Researcher: Which surface of the target does this nanobody cover?

Modeller: It covers several strands and neighbouring loops of the head-to-tail stopper from Mementomorivirus, where hydrophobic side chains mix with charged ones and exposed backbone. The structures and binding outcomes here all come from computation, not measurement.

Researcher: The target sequence is: MSAWSGTIAVEGRPTDDGRMLMPGRITWPDLPMPLREPDHGEEIGTVQTITREGDLLRATGTWNEAPEEIGLAINILGGESQFATDGAVMVVTGGRIAGVYTSENPAWPEARMDPTEPTT

The starting nanobody is: QVQLVESGGGLVQAGGSLRLSCGASGTIFNIYMMGWYRQASGKQRELVASILDSGSAGYADSVKGRFTISRDNAKNTVYLQMNSLKPEDTAVYYCKAYRSFTSSGGGYWGQGTQVTVSS

In silico complex, binder last:
């Protein structure tokens, strides 16, 4: 069982297709929760903490099985949204994290596991 | 895997109505967002309407008051009711779904359905 840390989301910055998380509005359930592979949802570890550090949602946890991808993504449920004034950006104004996943298509370049620390 | 299939496109006179459907098939999945995009000839694809799992909907300014998006979570289906259609609404309409907050390449696209609005 190995520790991981990383960024799971970036608030206040649109994705490449015009979706954005409103800063400070996304919540999460009592932890821990599973860390899963995409789509089929196989649990490969845990998410043990989530903290807000500036614009970043930072997380820590463990994994039992080394992931093939180090990108990270979240699923949000119960969400609210509105379009920005010019209609170019959809802003998610609320919601709760319902899943954390590895991803080959992270929404932001920061959304990834931190580099592995050397083992000593 | 998730497959999205659009239907309901076609040719209609200005002022008319169409109802697009997008059904998701394949593995059971938890989708936080579904939406409709469109791409007119020679233009970039644009988001037209979106709906979250909660039923919260958003619309581009160009379609507000004319288009209504709705979602039937039991059927994994979204609908786009398009009223008061204008020639500028002519485009290929694409359904898109996201399970998680990923880049555009991480979502699921349908193959598109043509909507043509004649003068």
């Amino acid at each position: 069982m190995s520790a991981w840390s990383g960024t799971i989301a970036v608030e206040g910055r649109p994705t490449d297709d015009g979706r954005m998380l409103m800063p400070g509005r996304i919540t999460w359930p009592d932890l821990p929760m599973p860390l899963r592979e995409p789509d089929h949802g196989e649990e490969i570890g845990t998410v043990q903490t989530i903290t807000r550090e500036g614009d970043l949602l930072r997380a820590t946890g463990t994994w039992n099985e080394a992931p093939e991808e180090i990108g990270l993504a979240i699923n949000i449920l119960g969400g609210e949204s509105q379009f920005a004034t010019d209609g170019a950006v959809m802003v998610v104004t609320g919601g709760r994290i319902a899943g954390v996943y590895t991803s080959e298509n992270p929404a932001w370049p920061e959304a990834r596991m931190d580099p592995t620390e050397p083992t000593t | 895997q998730v497959q999205l299939v659009e239907s309901g496109g076609g040719l209609v006179q200005a002022g008319g109505s169409l109802r697009l459907s997008c059904g998701a098939s394949g593995t059971i999945f938890n989708i936080y967002m579904m939406g409709w995009y469109r791409q007119a000839s020679g233009k970039q694809r644009e988001l037209v309407a979106s709906i979250l799992d909660s039923g919260s909907a958003g619309y581009a300014d160009s379609v507000k008051g004319r288009f209504t998006i709705s979602r039937d979570n039991a059927k994994n289906t979204v609908y786009l009711q398009m009223n008061s259609l204008k020639p500028e609404d002519t485009a290929v309409y694409y359904c898109k779904a996201y399970r998680s907050f990923t880049s555009s390449g991480g979502g699921y696209w349908g193959q598109g359905t043509q909507v043509t609005v004649s003068s």

Numbering runs sequentially along each chain, not by an antibody scheme. Mutations are always in the binder, and each step is compared with the best design so far, the reference. What does Gly58Trp do in CDR2?

Modeller: It is predicted to weaken binding. Glycine only grazes target Phe83, whereas tryptophan rests against Phe83 and Gly87. However, hydrogen bonds to target Ser81 and Arg19 disappear elsewhere, suggesting that the bulk disturbs the fit.

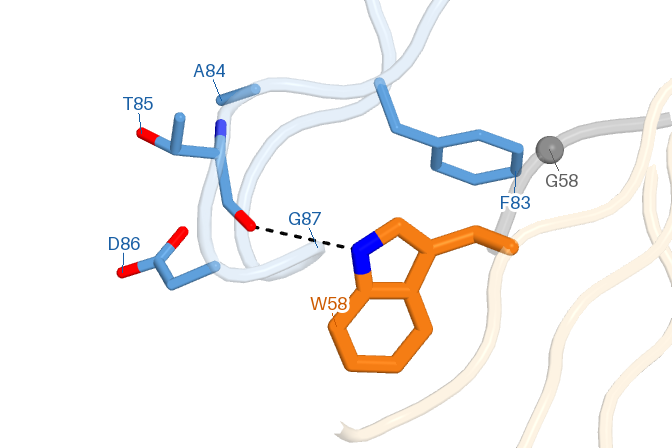
Gly58Trp near target Phe83 and Gly87, with the old side chain gray, the new one orange and target residues blue. Each close-up shows one of several predicted models, with close polar atoms joined by dashes; only those that persist from model to model count as bonds in the text.

Researcher: And Tyr98Ile, in CDR3?

Modeller: Computed binding goes down. Tyrosine hydrogen-bonds to target Asp17 and Arg19, while isoleucine hardly reaches Arg19. This charged patch probably needs a polar partner.

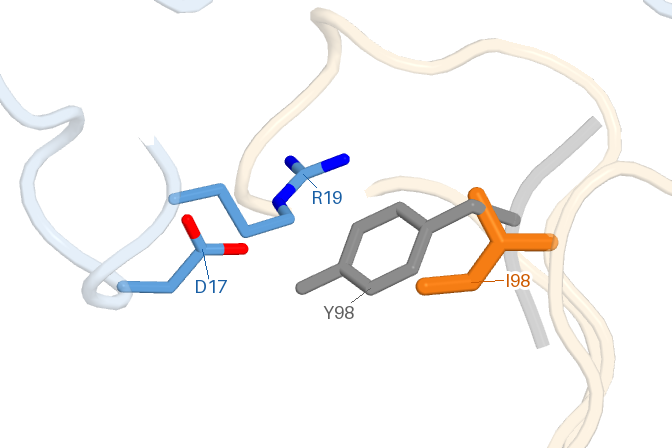
Tyr98Ile beside target Asp17 and Arg19.

Researcher: What about Asn30His/Phe101Leu, in CDR1 and CDR3?

Modeller: The pair is predicted to be deleterious. Histidine keeps asparagine's contact with target Leu77. Leucine retains the backbone bond to target Ile74 but trades phenylalanine's packing, including Leu21 and Trp108, for Ile76 and Val92. Neither mutation can be blamed individually.

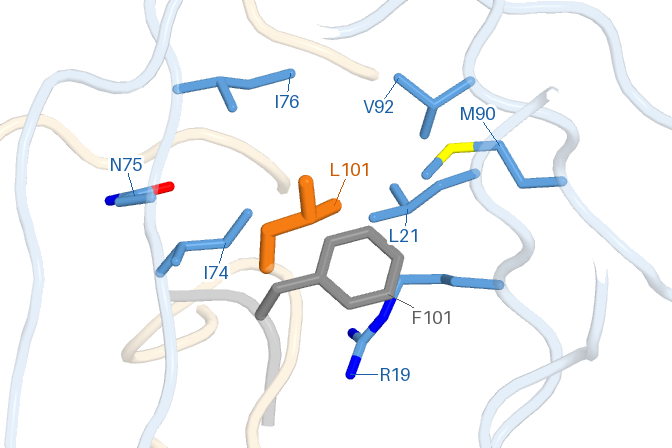
Phe101Leu among target Arg19, Leu21, Ile74, Ile76 and Val92.

Researcher: How does Tyr108Lys fare, at the end of CDR3?

Modeller: It is predicted to be neutral, so the reference stays. Tyrosine touches and hydrogen-bonds to target Asp39; lysine finds no lasting partner despite its complementary charge. That tyrosine contact seems dispensable.

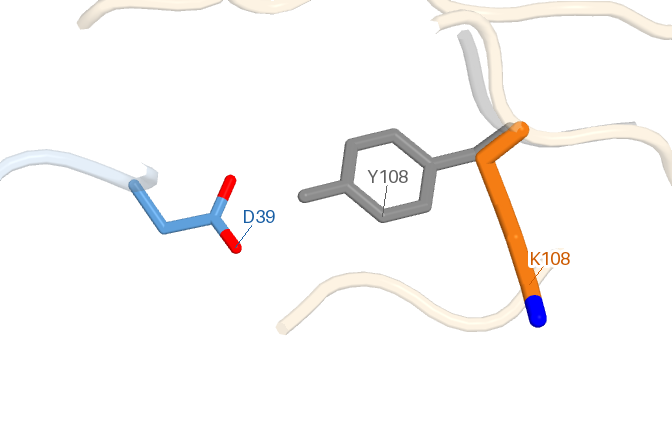
Tyr108Lys near target Asp39.

Researcher: And Ser104Gly, in the same loop?

Modeller: This variant is predicted to bind more weakly. The backbone bond to target Asp16 survives, but the side-chain bond and the contact with Asp17 go. Binder Ser103 also loses a bond to target Asn105, so the loop may be less firmly held.

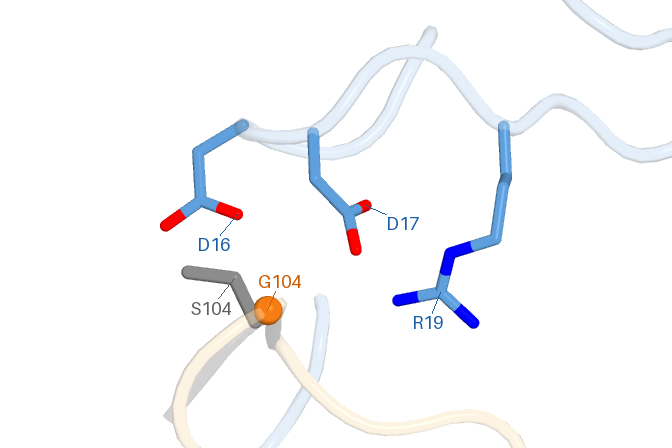
Ser104Gly beside target Asp16, Asp17 and Arg19.

Researcher: What happens with Tyr32Arg/Thr102Ser?

Modeller: Computed binding goes down sharply, and the binder cannot be placed reliably. In the reference, Tyr32 in CDR1 and the backbone of Thr102 in CDR3 both hydrogen-bond to target Arg19. Another arginine might repel it, but the mutations' effects cannot be separated.

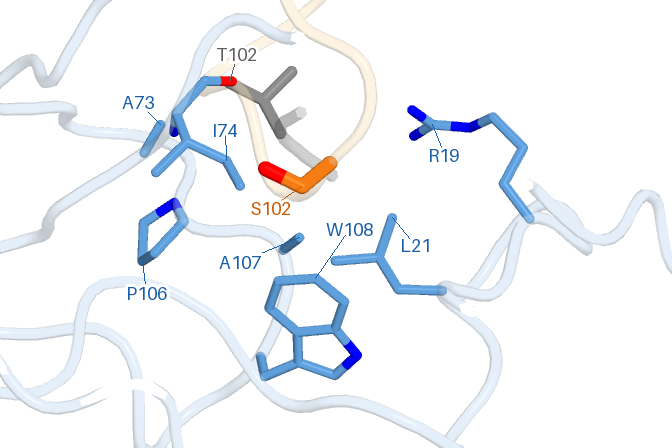
Thr102Ser, laid onto the reference pose, near target Arg19, Leu21 and Ile74.

Researcher: What about Tyr59Phe, in CDR2?

Modeller: Computed binding is essentially unchanged, and tyrosine stays. Either ring only brushes target Phe83, so the hydroxyl appears to add little in this pose.

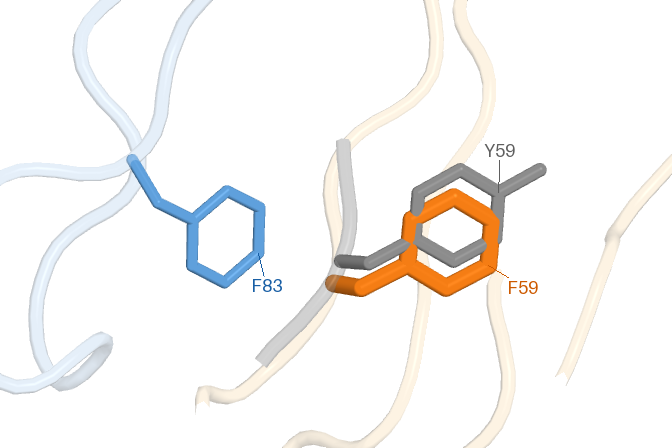
Tyr59Phe near target Phe83.

Researcher: And Asn30Gly, in CDR1?

Modeller: It is predicted to strengthen binding, and it becomes the reference. Asparagine's contact with target Leu77 gives way to a backbone hydrogen bond with Asn75. Glycine permits backbone angles that other residues resist, which may help the loop settle.

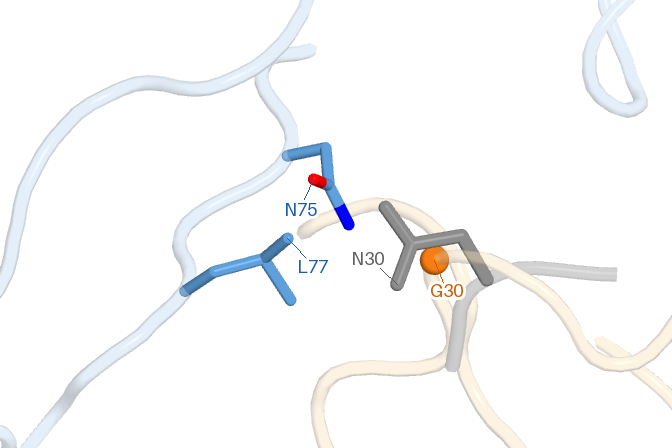
Asn30Gly beside target Asn75 and Leu77.

Researcher: With Gly30 in place, what does Thr102Tyr do?

Modeller: It is predicted to destabilize the complex. Threonine bonds through its backbone to target Arg19 and touches Asn105. Tyrosine instead lodges among Leu21, Ile74, Ile76 and Trp108, and the binder shifts, losing hydrogen bonds to target Asn75, Arg19 and Asp17. The ring apparently fits only at their expense.

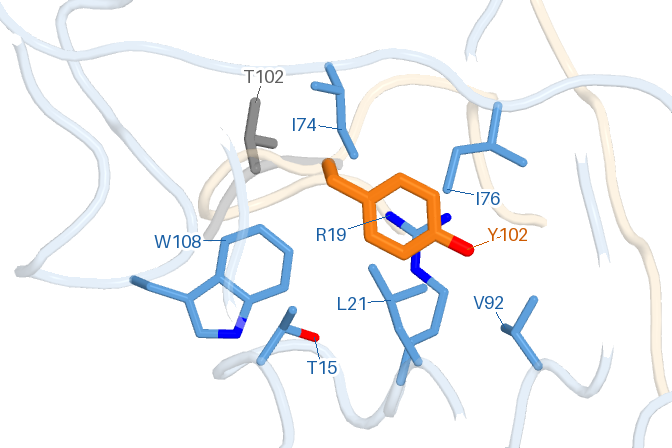
Thr102Tyr among target Arg19, Leu21, Ile74, Ile76 and Trp108.

Researcher: How about Asp53Ser/Ser100Gly, in CDR2 and CDR3?

Modeller: Together they are predicted to weaken binding. Ser53 keeps aspartate's bond to the backbone of target Gly78 but loses contact with Leu77. Gly100 replaces a loosely touching serine and makes backbone bonds to target Arg19 and Asn75. Binder Gly30, Tyr32 and Tyr37 lose hydrogen bonds, perhaps outweighing that gain.

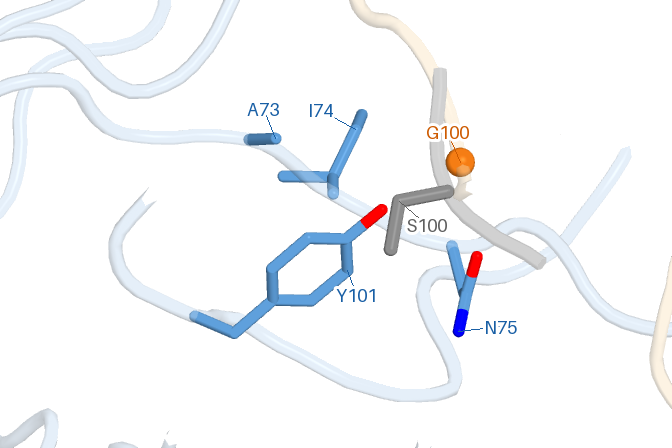
Ser100Gly near target Ala73, Ile74, Asn75 and Tyr101.

Researcher: And Met33Glu, in CDR1?

Modeller: Computed binding goes down. Methionine lies against target Arg19 and Met90; glutamate keeps the Met90 contact and forms a salt bridge with Arg19. But binder Tyr32 and Thr102 lose their bonds to that arginine, so the bridge may merely displace existing partners.

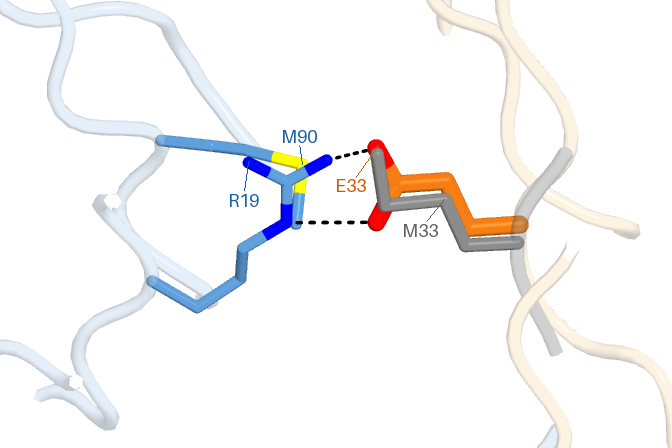
Met33Glu beside target Arg19 and Met90.

Researcher: What does Asp53Asn do?

Modeller: It is predicted to be strongly deleterious, leaving no trustworthy binding geometry. Aspartate touches target Leu77 and bonds to the Gly78 backbone. Asparagine is similar in size, so the carboxylate, a good acceptor for backbone amides, may be what matters.

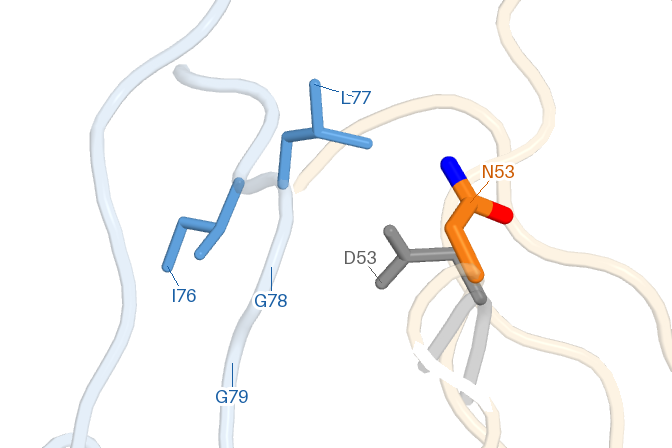
Asp53Asn by target Ile76, Leu77, Gly78 and Gly79.

Researcher: And Gly30Tyr?

Modeller: The variant is predicted to bind more weakly. It keeps the backbone bond to target Asn75 and adds contacts with His40 and Leu77, while binder Tyr37 loses its bond to target Asp17. The contacts do not clearly explain the result, though glycine's flexibility could matter.

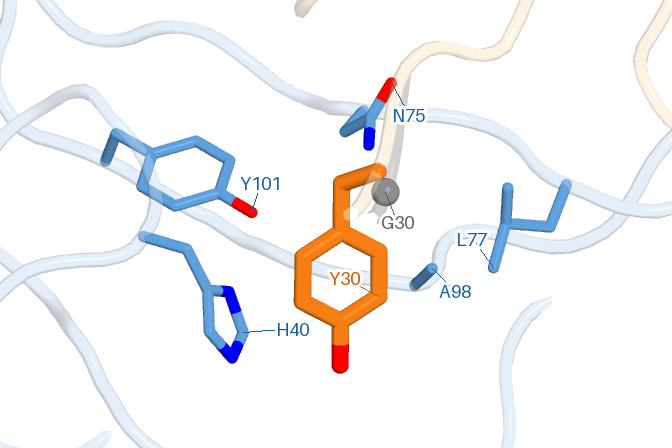
Gly30Tyr near target His40, Asn75 and Leu77.

Researcher: What about Tyr98Glu/Arg99Leu, in CDR3?

Modeller: This pair is predicted to stabilize the complex and becomes the reference. Glu98 replaces tyrosine's hydrogen bonds with a salt bridge to target Arg19. Leu99 gives up arginine's salt bridge to target Asp39, keeps the Asn75 backbone bond and extends its packing from Asp39 and His40 to Asn75 and Tyr101. Binder Gly30 and Tyr32 lose their hydrogen bonds. Charge pairing and broader packing could both contribute, but neither mutation is isolated.

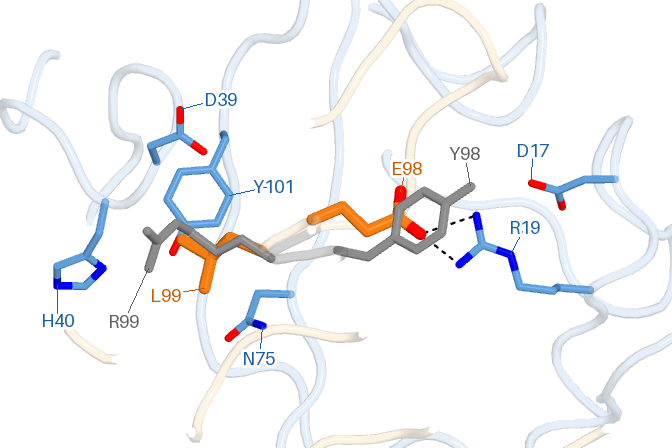
Tyr98Glu/Arg99Leu with target Asp17, Arg19, Asp39, His40, Asn75 and Tyr101.

Researcher: On that reference, how does Tyr59Asp fare?

Modeller: It is predicted to weaken binding greatly. Binder Tyr59 now rests against target Phe83 and pairs backbone to backbone with Val89. Aspartate loses that pairing and scarcely meets Phe83, probably being too short and polar to replace the ring.

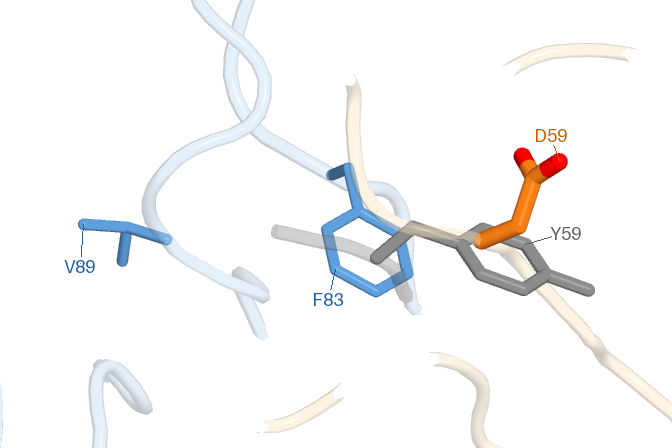
Tyr59Asp near target Phe83 and Val89.

Researcher: And Gly58Ser, next door?

Modeller: Computed binding goes down steeply. Glycine lightly touches target Val89 and Met90. Serine instead bonds to Ser81 and contacts Gln82 and Phe83, while binder Leu47 and Leu52 lose their contacts with target Val89 and Met90, respectively. Recalling tryptophan, I infer that even a small side chain upsets the fit.

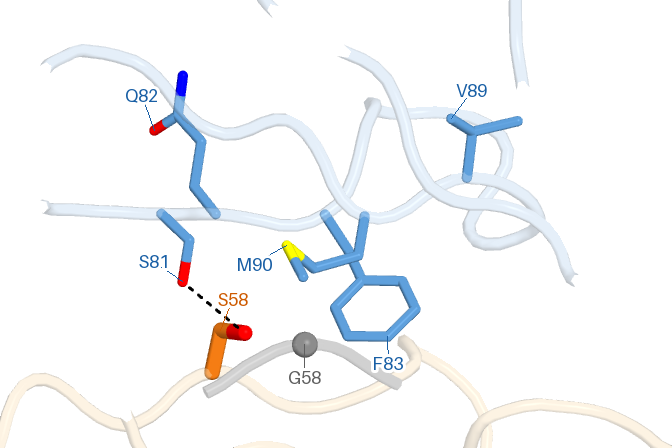
Gly58Ser among target Ser81, Gln82, Phe83, Val89 and Met90.

Researcher: What does Tyr59Lys do?

Modeller: It is predicted to destabilize the complex severely. The close contact with target Phe83 and the Val89 pairing go, as does binder Lys64's bond to target Ala84. Both charges fare badly here, while phenylalanine is tolerated on the starting design, suggesting a preference for an aromatic ring.

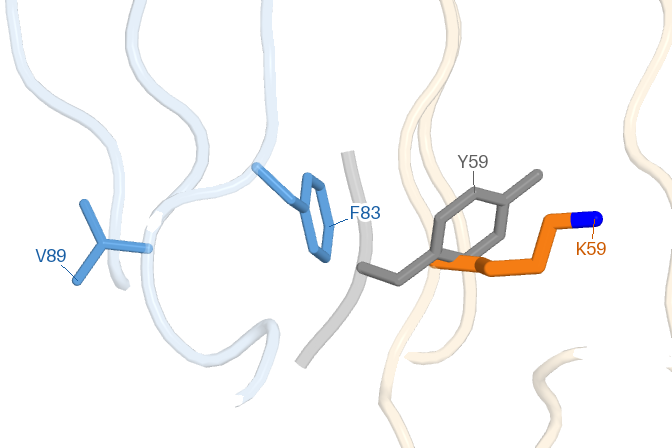
Tyr59Lys near target Phe83 and Val89.

Researcher: And Ser50Asp/Ser56Leu, both in CDR2?

Modeller: They are predicted to be highly deleterious, with no dependable placement of the binder. The reference serines touch target Met90 and Glu80, respectively. A charge beside methionine or a hydrophobic group beside glutamate could each be a mismatch.

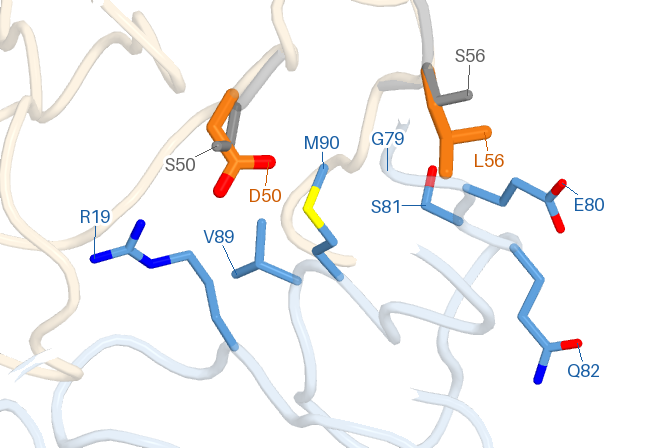
Ser50Asp/Ser56Leu, laid onto the reference pose, near target Glu80, Ser81 and Met90.

Researcher: Which design comes out best overall?

Modeller: The one carrying Asn30Gly/Tyr98Glu/Arg99Leu. It is predicted to bind much more tightly than the starting nanobody, and its interface is modelled with confidence.

Its sequence is: QVQLVESGGGLVQAGGSLRLSCGASGTIFGIYMMGWYRQASGKQRELVASILDSGSAGYADSVKGRFTISRDNAKNTVYLQMNSLKPEDTAVYYCKAELSFTSSGGGYWGQGTQVTVSS

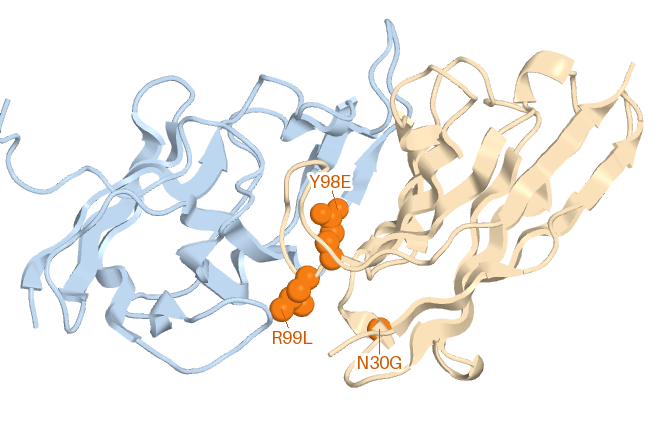
The whole final complex, with the target pale blue, the binder pale orange and the side chains that differ from the start as orange spheres.

Researcher: So what does this target want from a binder?

Modeller: In CDR3, the predictions favor Glu98 opposite target Arg19, combined with hydrophobic Leu99 against His40, Asn75 and Tyr101. They support keeping Phe101 against target Leu21 and Ile76, with its backbone bonded to Ile74, along with Thr102 and Ser104. Binder position 108 seems more tolerant.

In CDR2, they favor Asp53 at the backbone of target Gly78 and Gly79, glycine at 58, and an aromatic residue at 59 against target Phe83. The serines at 50 and 56 are safest kept, though they are only changed together. In CDR1, they favor glycine at 30 and methionine over glutamate at 33.

They argue against bulk at binder positions 30, 58 and 102, against isoleucine at 98 or asparagine at 53, and against either charge at 59. A new contact or salt bridge is not enough for a predicted gain, because it can cost interactions elsewhere in the interface.